# Designing a minibinder for a Victivallales isochorismatase-like protein

The target is an isochorismatase-like domain-containing protein from Victivallales.

Target sequence: MFRFPTPDNATFVMIDMQQKLLPAMHNSDAVLARMGLLVDGLNALDVPMVVTEQYPAGLGATAPELADRLPEYTPVLSKTEFSCFGAAGFEAALDLAARPVLILAGIEAHVCVQQTALDALARGFQVLLPFDGVSSRRAPEAEHALANLRGLGCGVYSVEALLFLLLRRAGHPAFKTISRLVR

Starting binder sequence: SLAAGKWLLEMLRKKNKMPDPFLDRFEELVDSFTDEQLRRLFRLIQRGYNDPEIRRQIEEIFEEAERARR

A model of the two together, with the target as the first chain:
Amino acid sequence: MFRFPTPDNATFVMIDMQQKLLPAMHNSDAVLARMGLLVDGLNALDVPMVVTEQYPAGLGATAPELADRLPEYTPVLSKTEFSCFGAAGFEAALDLAARPVLILAGIEAHVCVQQTALDALARGFQVLLPFDGVSSRRAPEAEHALANLRGLGCGVYSVEALLFLLLRRAGHPAFKTISRLVR
Amino acid sequence: SLAAGKWLLEMLRKKNKMPDPFLDRFEELVDSFTDEQLRRLFRLIQRGYNDPEIRRQIEEIFEEAERARR
């Protein structure tokens, strides 16, 4: 069933935006900047967040530029499987959020992000992805993954489009904050 | 469920930013929270425990759970 995404029916999952992974990603500075905007906008809209880290002992923690913007008690879950659904505690966090829409962003688009999206779709979630909030080591991999996921029914937007979709109206209390972020 | 409540408690302990009296009270009540109460707690805690209004709403949930135990 199609669900219009709202701040009250969506959960954000930030996937593997880690210090040692990011430098190898295509367009990493831009993706990091767009992710920061996304986090700030979702905070202004009170969208709950879950963060994953792939093997952080070897690949480092979430980039400080993002970690410092997260709500203080945001779950940060470690995994060695590629899909976030294989992370201990991930399904518990989603059950506590109790939201039918997932916004998925991060790296790598064709590995952890794609496999998480597939698992989410199989479980009946509606999935949204910001194309400028994902990356891979090579641009064609991210492009192919987004095209594949769009063909499977995922909604693909820019970060800006997604924030305005959630905002819906200029009269919303967060309007000025969101507008300022994206100008 | 009790499993979800225990997971949330463990997550808060790992963050190690909650006062010990808060965590002790949460643990005492963990088998008493309804699923709805746990979902409310999860959202309120993530929004910001430092906000006095958020703390007040959490206190109301704790009091509800304590009354239900009697």
């Amino acid at each position: 069933m199609f669900r219009f995404p709202t701040p009250d029916n969506a959960t954000f999952v930030m996937i593997d935006m880690q210090q040692k992974l990011l430098p190898a990603m295509h367009n990493s500075d831009a993706v990091l900047a767009r992710m920061g905007l996304l986090v700030d906008g979702l905070n202004a809209l009170d969208v709950p967040m879950v963060v994953t880290e792939q093997y952080p002992a070897g690949l480092g923690a979430t980039a400080p530029e993002l970690a410092d913007r997260l709500p203080e008690y945001t779950p940060v879950l470690s995994k060695t499987e590629f899909s976030c659904f294989g992370a201990a505690g991930f399904e518990a966090a989603l059950d506590l959020a109790a939201r039918p829409v997932l916004i998925l962003a991060g790296i790598e688009a064709h590995v952890c992000v794609q496999q998480t999206a597939l698992d989410a779709l199989a479980r009946g979630f509606q999935v949204l992805l910001p194309f400028d909030g994902v990356s891979s080591r090579r641009a064609p991999e991210a492009e192919h993954a987004l095209a594949n996921l769009r063909g499977l029914g995922c909604g693909v937007y820019s970060v800006e489009a997604l924030l305005f979709l959630l905002l819906r109206r200029a009269g919303h209390p967060a309007f000025k904050t969101i507008s300022r972020l994206v100008r | 469920s009790l499993a979800a409540g225990k997971w949330l408690l463990e997550m808060l302990r790992k963050k190690n930013k909650m006062p010990d009296p808060f965590l002790d009270r949460f643990e005492e009540l963990v088998d008493s929270f309804t699923d709805e109460q746990l979902r409310r707690l999860f959202r309120l805690i993530q929004r910001g425990y430092n906000d006095p209004e958020i703390r007040r709403q959490i206190e109301e949930i704790f009091e509800e759970a304590e009354r239900a135990r009697r």

Every structure and binding outcome here is a computed prediction, with no experiment behind it.

## Helices 1 and 3 around the target's Leu96

The first mutant puts aspartate in place of the binder's Leu8 and histidine in place of Asn50. If these substitutions are made, the binder is predicted to bind far worse. Leu8, in helix 1, only grazes the target's Leu96, and the loop residue Asn50 only grazes its Glu72, yet the mutant cannot be placed reliably on the target. A charge beside a hydrophobic surface may be costly, though either substitution could be responsible. The starting sequence remains the working design.

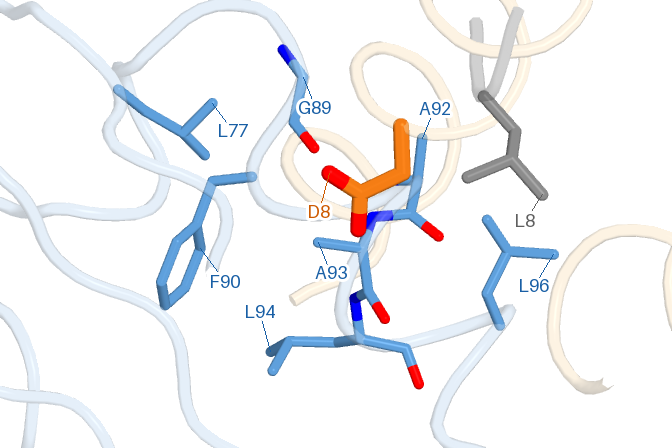
Aspartate (orange) in place of Leu8 (gray), laid onto the earlier design's pose, with target residues including Leu77, Ala93 and Leu96 in blue. Dashes in these pictures mark polar contacts in a single prediction; the text follows the consensus of the predictions, so the two can differ.

Next come alanine in place of Leu38 and leucine in place of Phe42, both in helix 3. Predicted binding heads steeply downward. Phe42 rests against the target's Pro75, Leu96 and Ala97, while Leu38 just reaches that same leucine. With both shrunk, no dependable bound arrangement emerges, plausibly because too much nonpolar surface is gone.

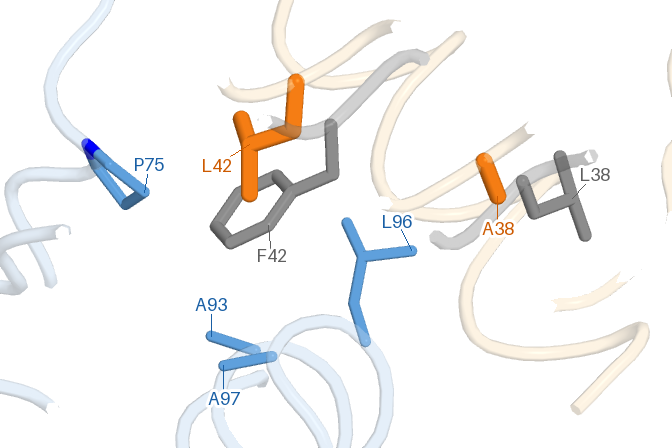
Leucine in place of Phe42 and alanine in place of Leu38, with the target's Pro75, Ala93, Leu96 and Ala97.

Set a mutant with tryptophan in place of Arg39 and leucine in place of Tyr49 against the working design, and its modelled binding is far weaker. Arg39, in helix 3, lies along the target's Leu96 and Ala98, and the loop residue Tyr49 brushes the target's Tyr73. The mutant's position is too uncertain to show what either new side chain does.

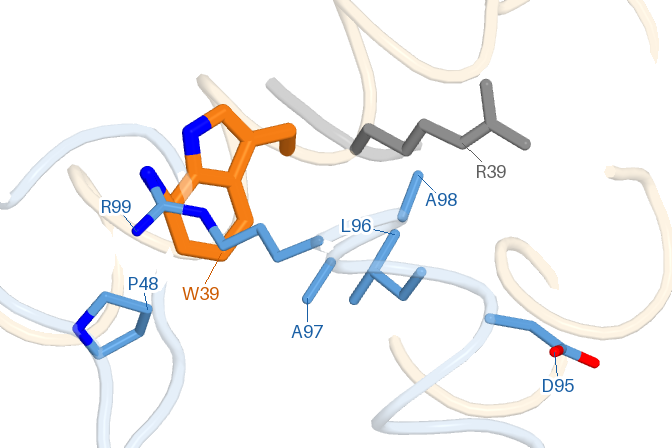
Tryptophan in place of Arg39, with the target's Pro48 and Asp95 through Arg99.

Bearing alanine in place of Leu12 and glutamine in place of Arg39, the binder is expected to bind less strongly. The contacts do not explain why. Ala12, in helix 1, skims the target's Tyr73 as leucine does, and Gln39 still meets the target's Leu96 and Ala98. The binder's Met18 even gains a backbone hydrogen bond to Tyr73. The working design stays as it is.

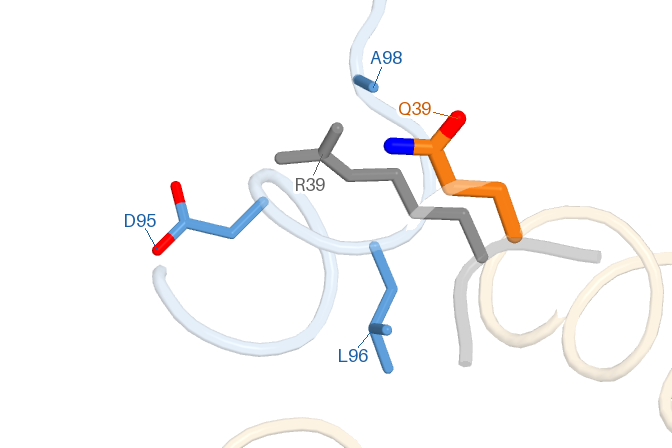
Glutamine in place of Arg39, with the target's Asp95, Leu96 and Ala98.

With lysine in place of Arg39 and tryptophan in place of Arg43, the predicted interaction is reinforced. Lys39 keeps the positive charge and the contacts with the target's Leu96 and Ala98. One helical turn along, Arg43 sits near the target's Arg99, whereas Trp43 is neutral and lightly touches the target's Asp46 and Arg99. Relief of charge repulsion is a reasonable explanation, although the substitutions are not tested separately. Both enter the working design.

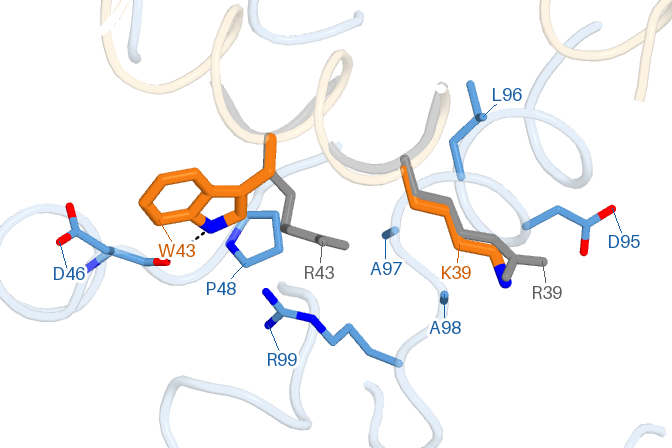
Lysine in place of Arg39 and tryptophan in place of Arg43, with target residues including Asp46, Leu96, Ala98 and Arg99.

If tyrosine goes in place of Leu8 and lysine in place of Asn50, the binder is predicted to bind better. Tyr8 settles against the target's Leu96, which leucine hardly reaches, while Lys50 stays at the fringe of the target's Glu72. Elsewhere, the binder's Trp7 picks up the target's Leu77, and Lys17 gains a backbone hydrogen bond to the target's Tyr73. Lys39 leaves the target's Leu96 and comes near its like-charged Arg99. Fuller coverage of Leu96 by an aromatic ring may contribute to the gain, and the pair is carried forward.

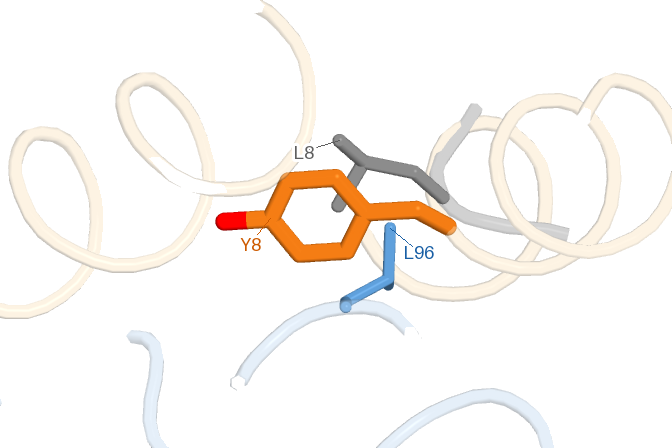
Tyrosine in place of Leu8, with the target's Leu96.

## Along the binding face of helix 3

For glutamate in place of Lys39 and phenylalanine in place of Gln46, the direction of predicted binding is sharply downward. Gln46 nestles among the target's Pro48, Met49, Pro71 and Thr74 and hydrogen bonds to the Met49 backbone. Phe46 occupies much the same site but cannot make that bond, while Glu39 still touches the target's Ala98. The binder's loop also loosens: Lys17 loses its packing against the target's Glu72 and its backbone bond to Tyr73, and Met18 slips off that tyrosine. Neither substitution is kept.

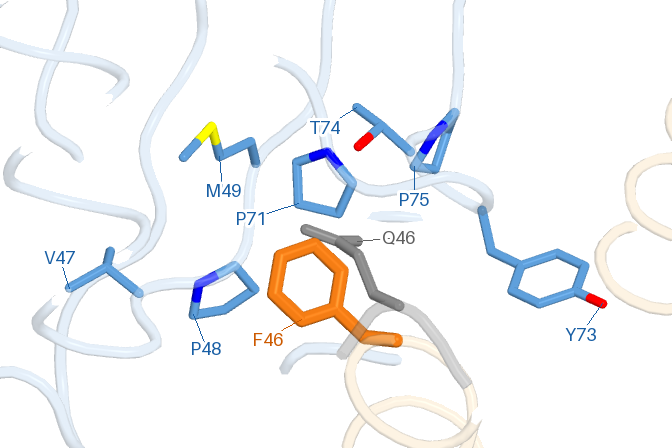
Phenylalanine in place of Gln46, with target residues including Val47, Pro48, Met49 and Pro71.

Compare a mutant carrying isoleucine in place of Ala4 and phenylalanine in place of Gln46 with the working design: their computed binding is about the same. In helix 1, Ile4 keeps the target's Leu96 and trades its Ala92 for Asp95. Phe46 again gives up the hydrogen bond, and Trp7 loses the target's Pro75 and Leu77, but Lys39 returns to the target's Leu96, away from Arg99. This points to Glu39 as a liability in the previous mutant, unless Ile4 is compensating here. The working design is unchanged.

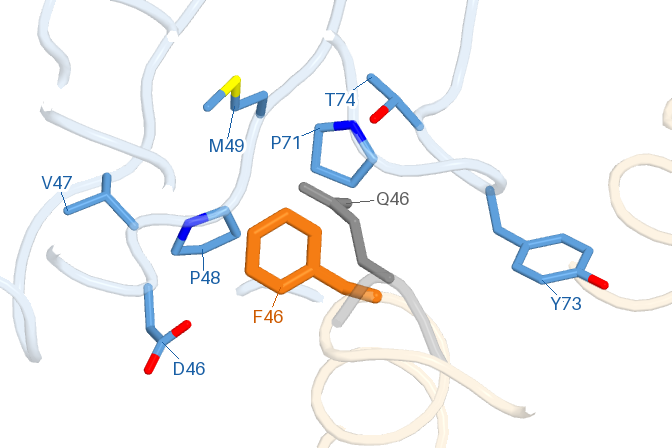
Phenylalanine in place of Gln46, with target residues including Asp46, Val47, Pro48 and Pro71.

Carrying phenylalanine in place of Lys39 and threonine in place of Gln46, the binder is expected to bind far less strongly. No trustworthy complex emerges. Threonine may be too short to reach the target's Met49 backbone, and position 39, beside the target's Ala98, once more loses its positive charge. Either could matter, and both are dropped.

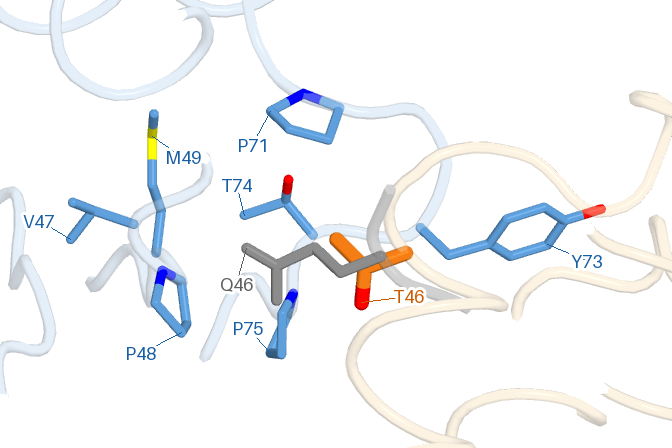
Threonine in place of Gln46, with target residues including Pro48, Met49, Pro71 and Thr74.

With tyrosine in place of Leu38 and phenylalanine in place of Trp43, the predicted interaction is essentially undisturbed. In the current working design, Leu38 leans on the target's Leu96, and Trp43 contacts the target's Asp46 and Pro48, hydrogen bonding to the Asp46 backbone. Tyr38 preserves its contact, but Phe43 retains only the packing against Asp46. New contacts from the binder's Ser1 and Ala4 to the target's Asp95 may offset these losses. The pair is not adopted.

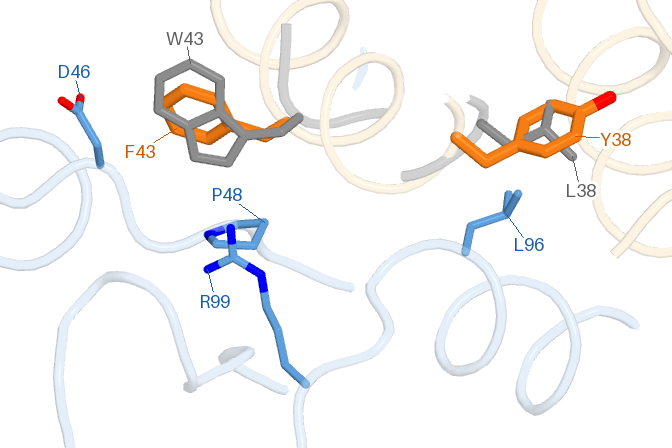
Phenylalanine in place of Trp43 and tyrosine in place of Leu38, with the target's Asp46, Pro48, Leu96 and Arg99.

## The loops beside the target's Tyr73

If leucine goes in place of Val30 and proline in place of Tyr49, the binder is predicted to bind better. Pro49 sits snugly against the target's Tyr73, where tyrosine makes only glancing contact. Proline rings pair well with aromatic faces and can stiffen a loop. Position 30, in helix 2, has no lasting target contact with either side chain, though it could influence the binder's fold. Both substitutions join the working design.

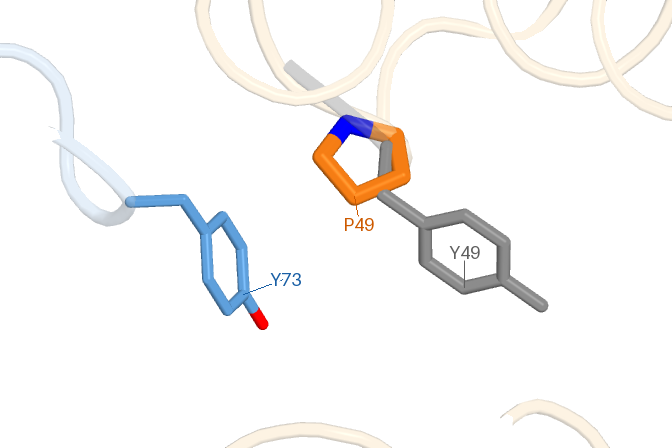
Proline in place of Tyr49, with the target's Tyr73.

For arginine in place of Lys6 and leucine in place of Met18, predicted binding shows no real movement. Position 6, in helix 1, makes no consistent target contact either way, and Leu18 lies against the target's Tyr73 just as methionine does. These conservative substitutions seem tolerated but are not kept.

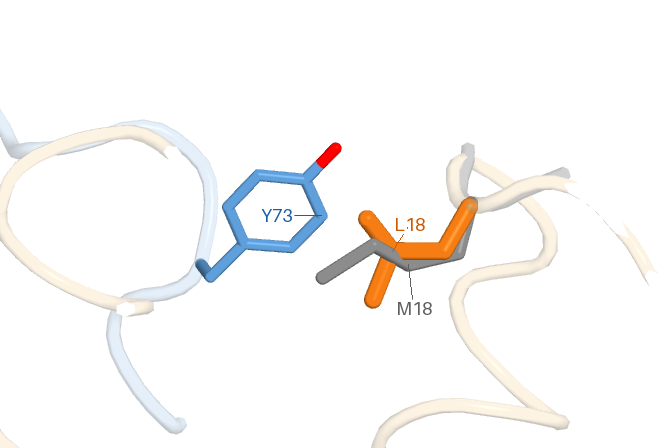
Leucine in place of Met18, with the target's Tyr73.

## Around the target's Pro75

Next is alanine in place of Phe42 with phenylalanine in place of Ile45. Against the working design, modelled binding is far weaker. Phe42 spans the target's Pro75, Leu96 and Ala97, and Ile45, also in helix 3, meets the target's Tyr73. The mutant finds no convincing position. Alanine probably leaves a gap, and the larger Phe45 might crowd its neighbors.

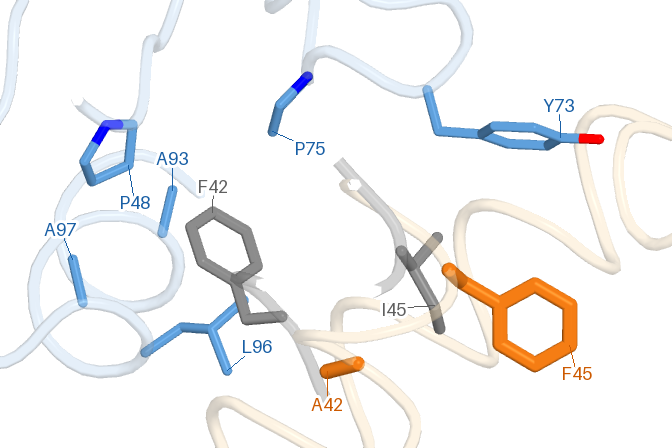
Alanine in place of Phe42 and phenylalanine in place of Ile45, with target residues including Tyr73, Pro75 and Leu96.

Bearing isoleucine in place of Lys17 and leucine in place of Phe42, the binder is expected to bind much less strongly. Isoleucine cannot reproduce the salt bridge from Lys17 to the target's Glu72, and leucine lacks the broad ring of Phe42. Either loss could explain why the complex is no longer well defined.

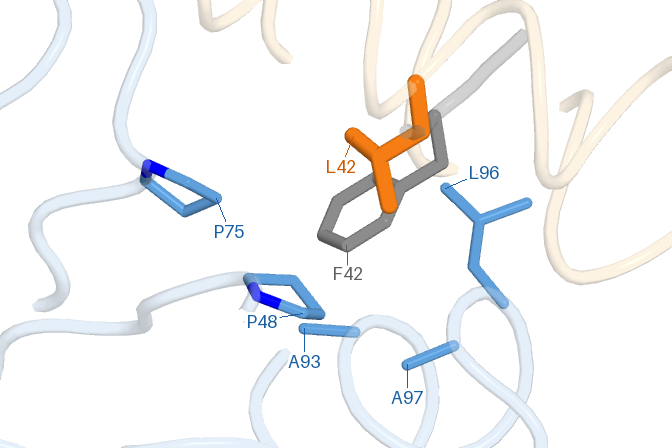
Leucine in place of Phe42, with target residues including Pro75, Leu96 and Ala97.

With glutamine in place of Trp7 and leucine in place of Phe42, the predicted interaction is severely undermined. Trp7, in helix 1, covers the target's Pro75, Gly89, Ala92, Ala93 and Leu96, a nonpolar patch that seems ill suited to a smaller, polar glutamine. Like every mutant lacking Phe42, this one has no reliable placement, although Phe42 is never changed alone.

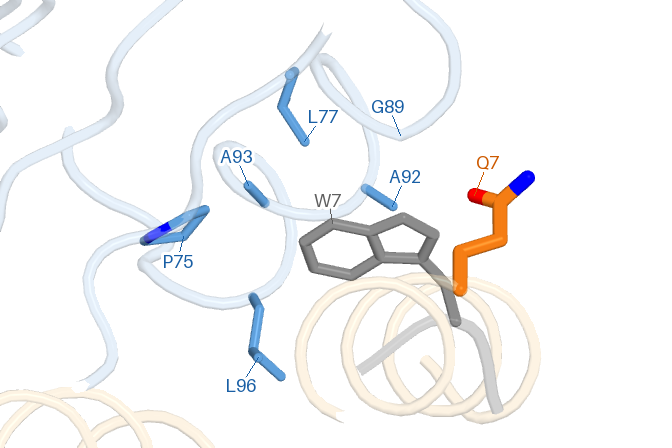
Glutamine in place of Trp7, with target residues including Pro75, Gly89, Ala92, Ala93 and Leu96.

If glutamate goes in place of both Met11 and Gln46, the binder is predicted to bind far worse. The contacts alone would suggest otherwise. Glu11, in helix 1, keeps methionine's contact with the target's Pro75 and adds a hydrogen bond to its Val76 backbone. Glu46 retains glutamine's contacts and adds a hydrogen bond to the target's Thr74. Stripping water from two charged groups may cost more than these bonds repay. Neither substitution is kept.

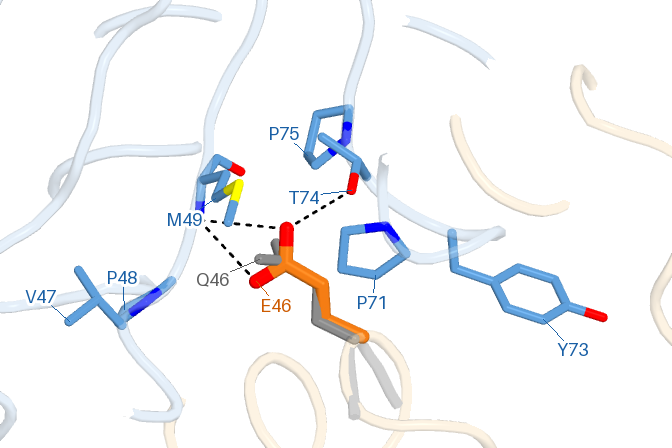
Glutamate in place of Gln46, with target residues including Pro48, Met49, Pro71 and Thr74.

## The whole interface

The best design carries Tyr8, Leu30, Lys39, Trp43, Pro49 and Lys50. It is predicted to bind far better than the starting binder, with a confidently modelled interface.

Final binder sequence: SLAAGKWYLEMLRKKNKMPDPFLDRFEELLDSFTDEQLKRLFWLIQRGPKDPEIRRQIEEIFEEAERARR

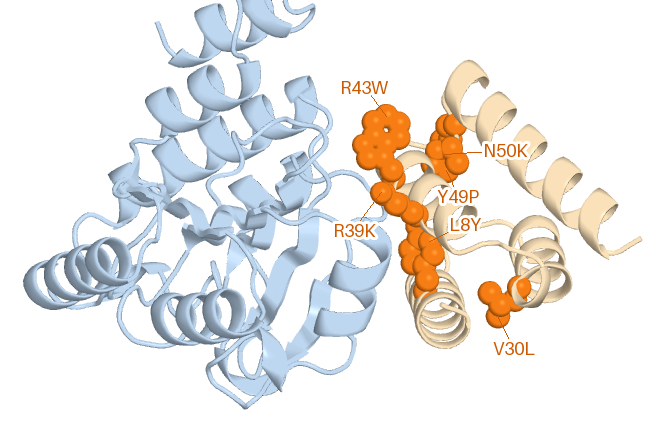
The final complex, with the target in pale blue, the binder in pale orange and side chains that differ from the start as orange spheres.

The predictions favor aromatic side chains over the target's nonpolar surface: the binder's Trp7 and Phe42 span Pro75 and Leu96, with Tyr8 adding cover on the leucine. Around the target's Tyr73, they favor nonpolar binder residues such as Leu12, Ile45, Pro49 and either methionine or leucine at 18. Polar contacts complete the interface, linking the binder's Lys15 to the target's Thr74 backbone, Lys17 to its Glu72, Gln46 to its Met49 backbone and Arg47 to its Asp46.

On helix 3, the favored designs keep a long, positively charged side chain at 39 and a neutral aromatic at 43, with glutamine at 46, where phenylalanine is tolerated in one pairing. Because substitutions come in pairs, these individual preferences are inferences. With that caveat, the predictions argue against shrinking Trp7 or Phe42, placing a positive charge at 43 beside the target's Arg99, and introducing acidic side chains at binder positions 8, 11, 39 or 46, even when they add hydrogen bonds.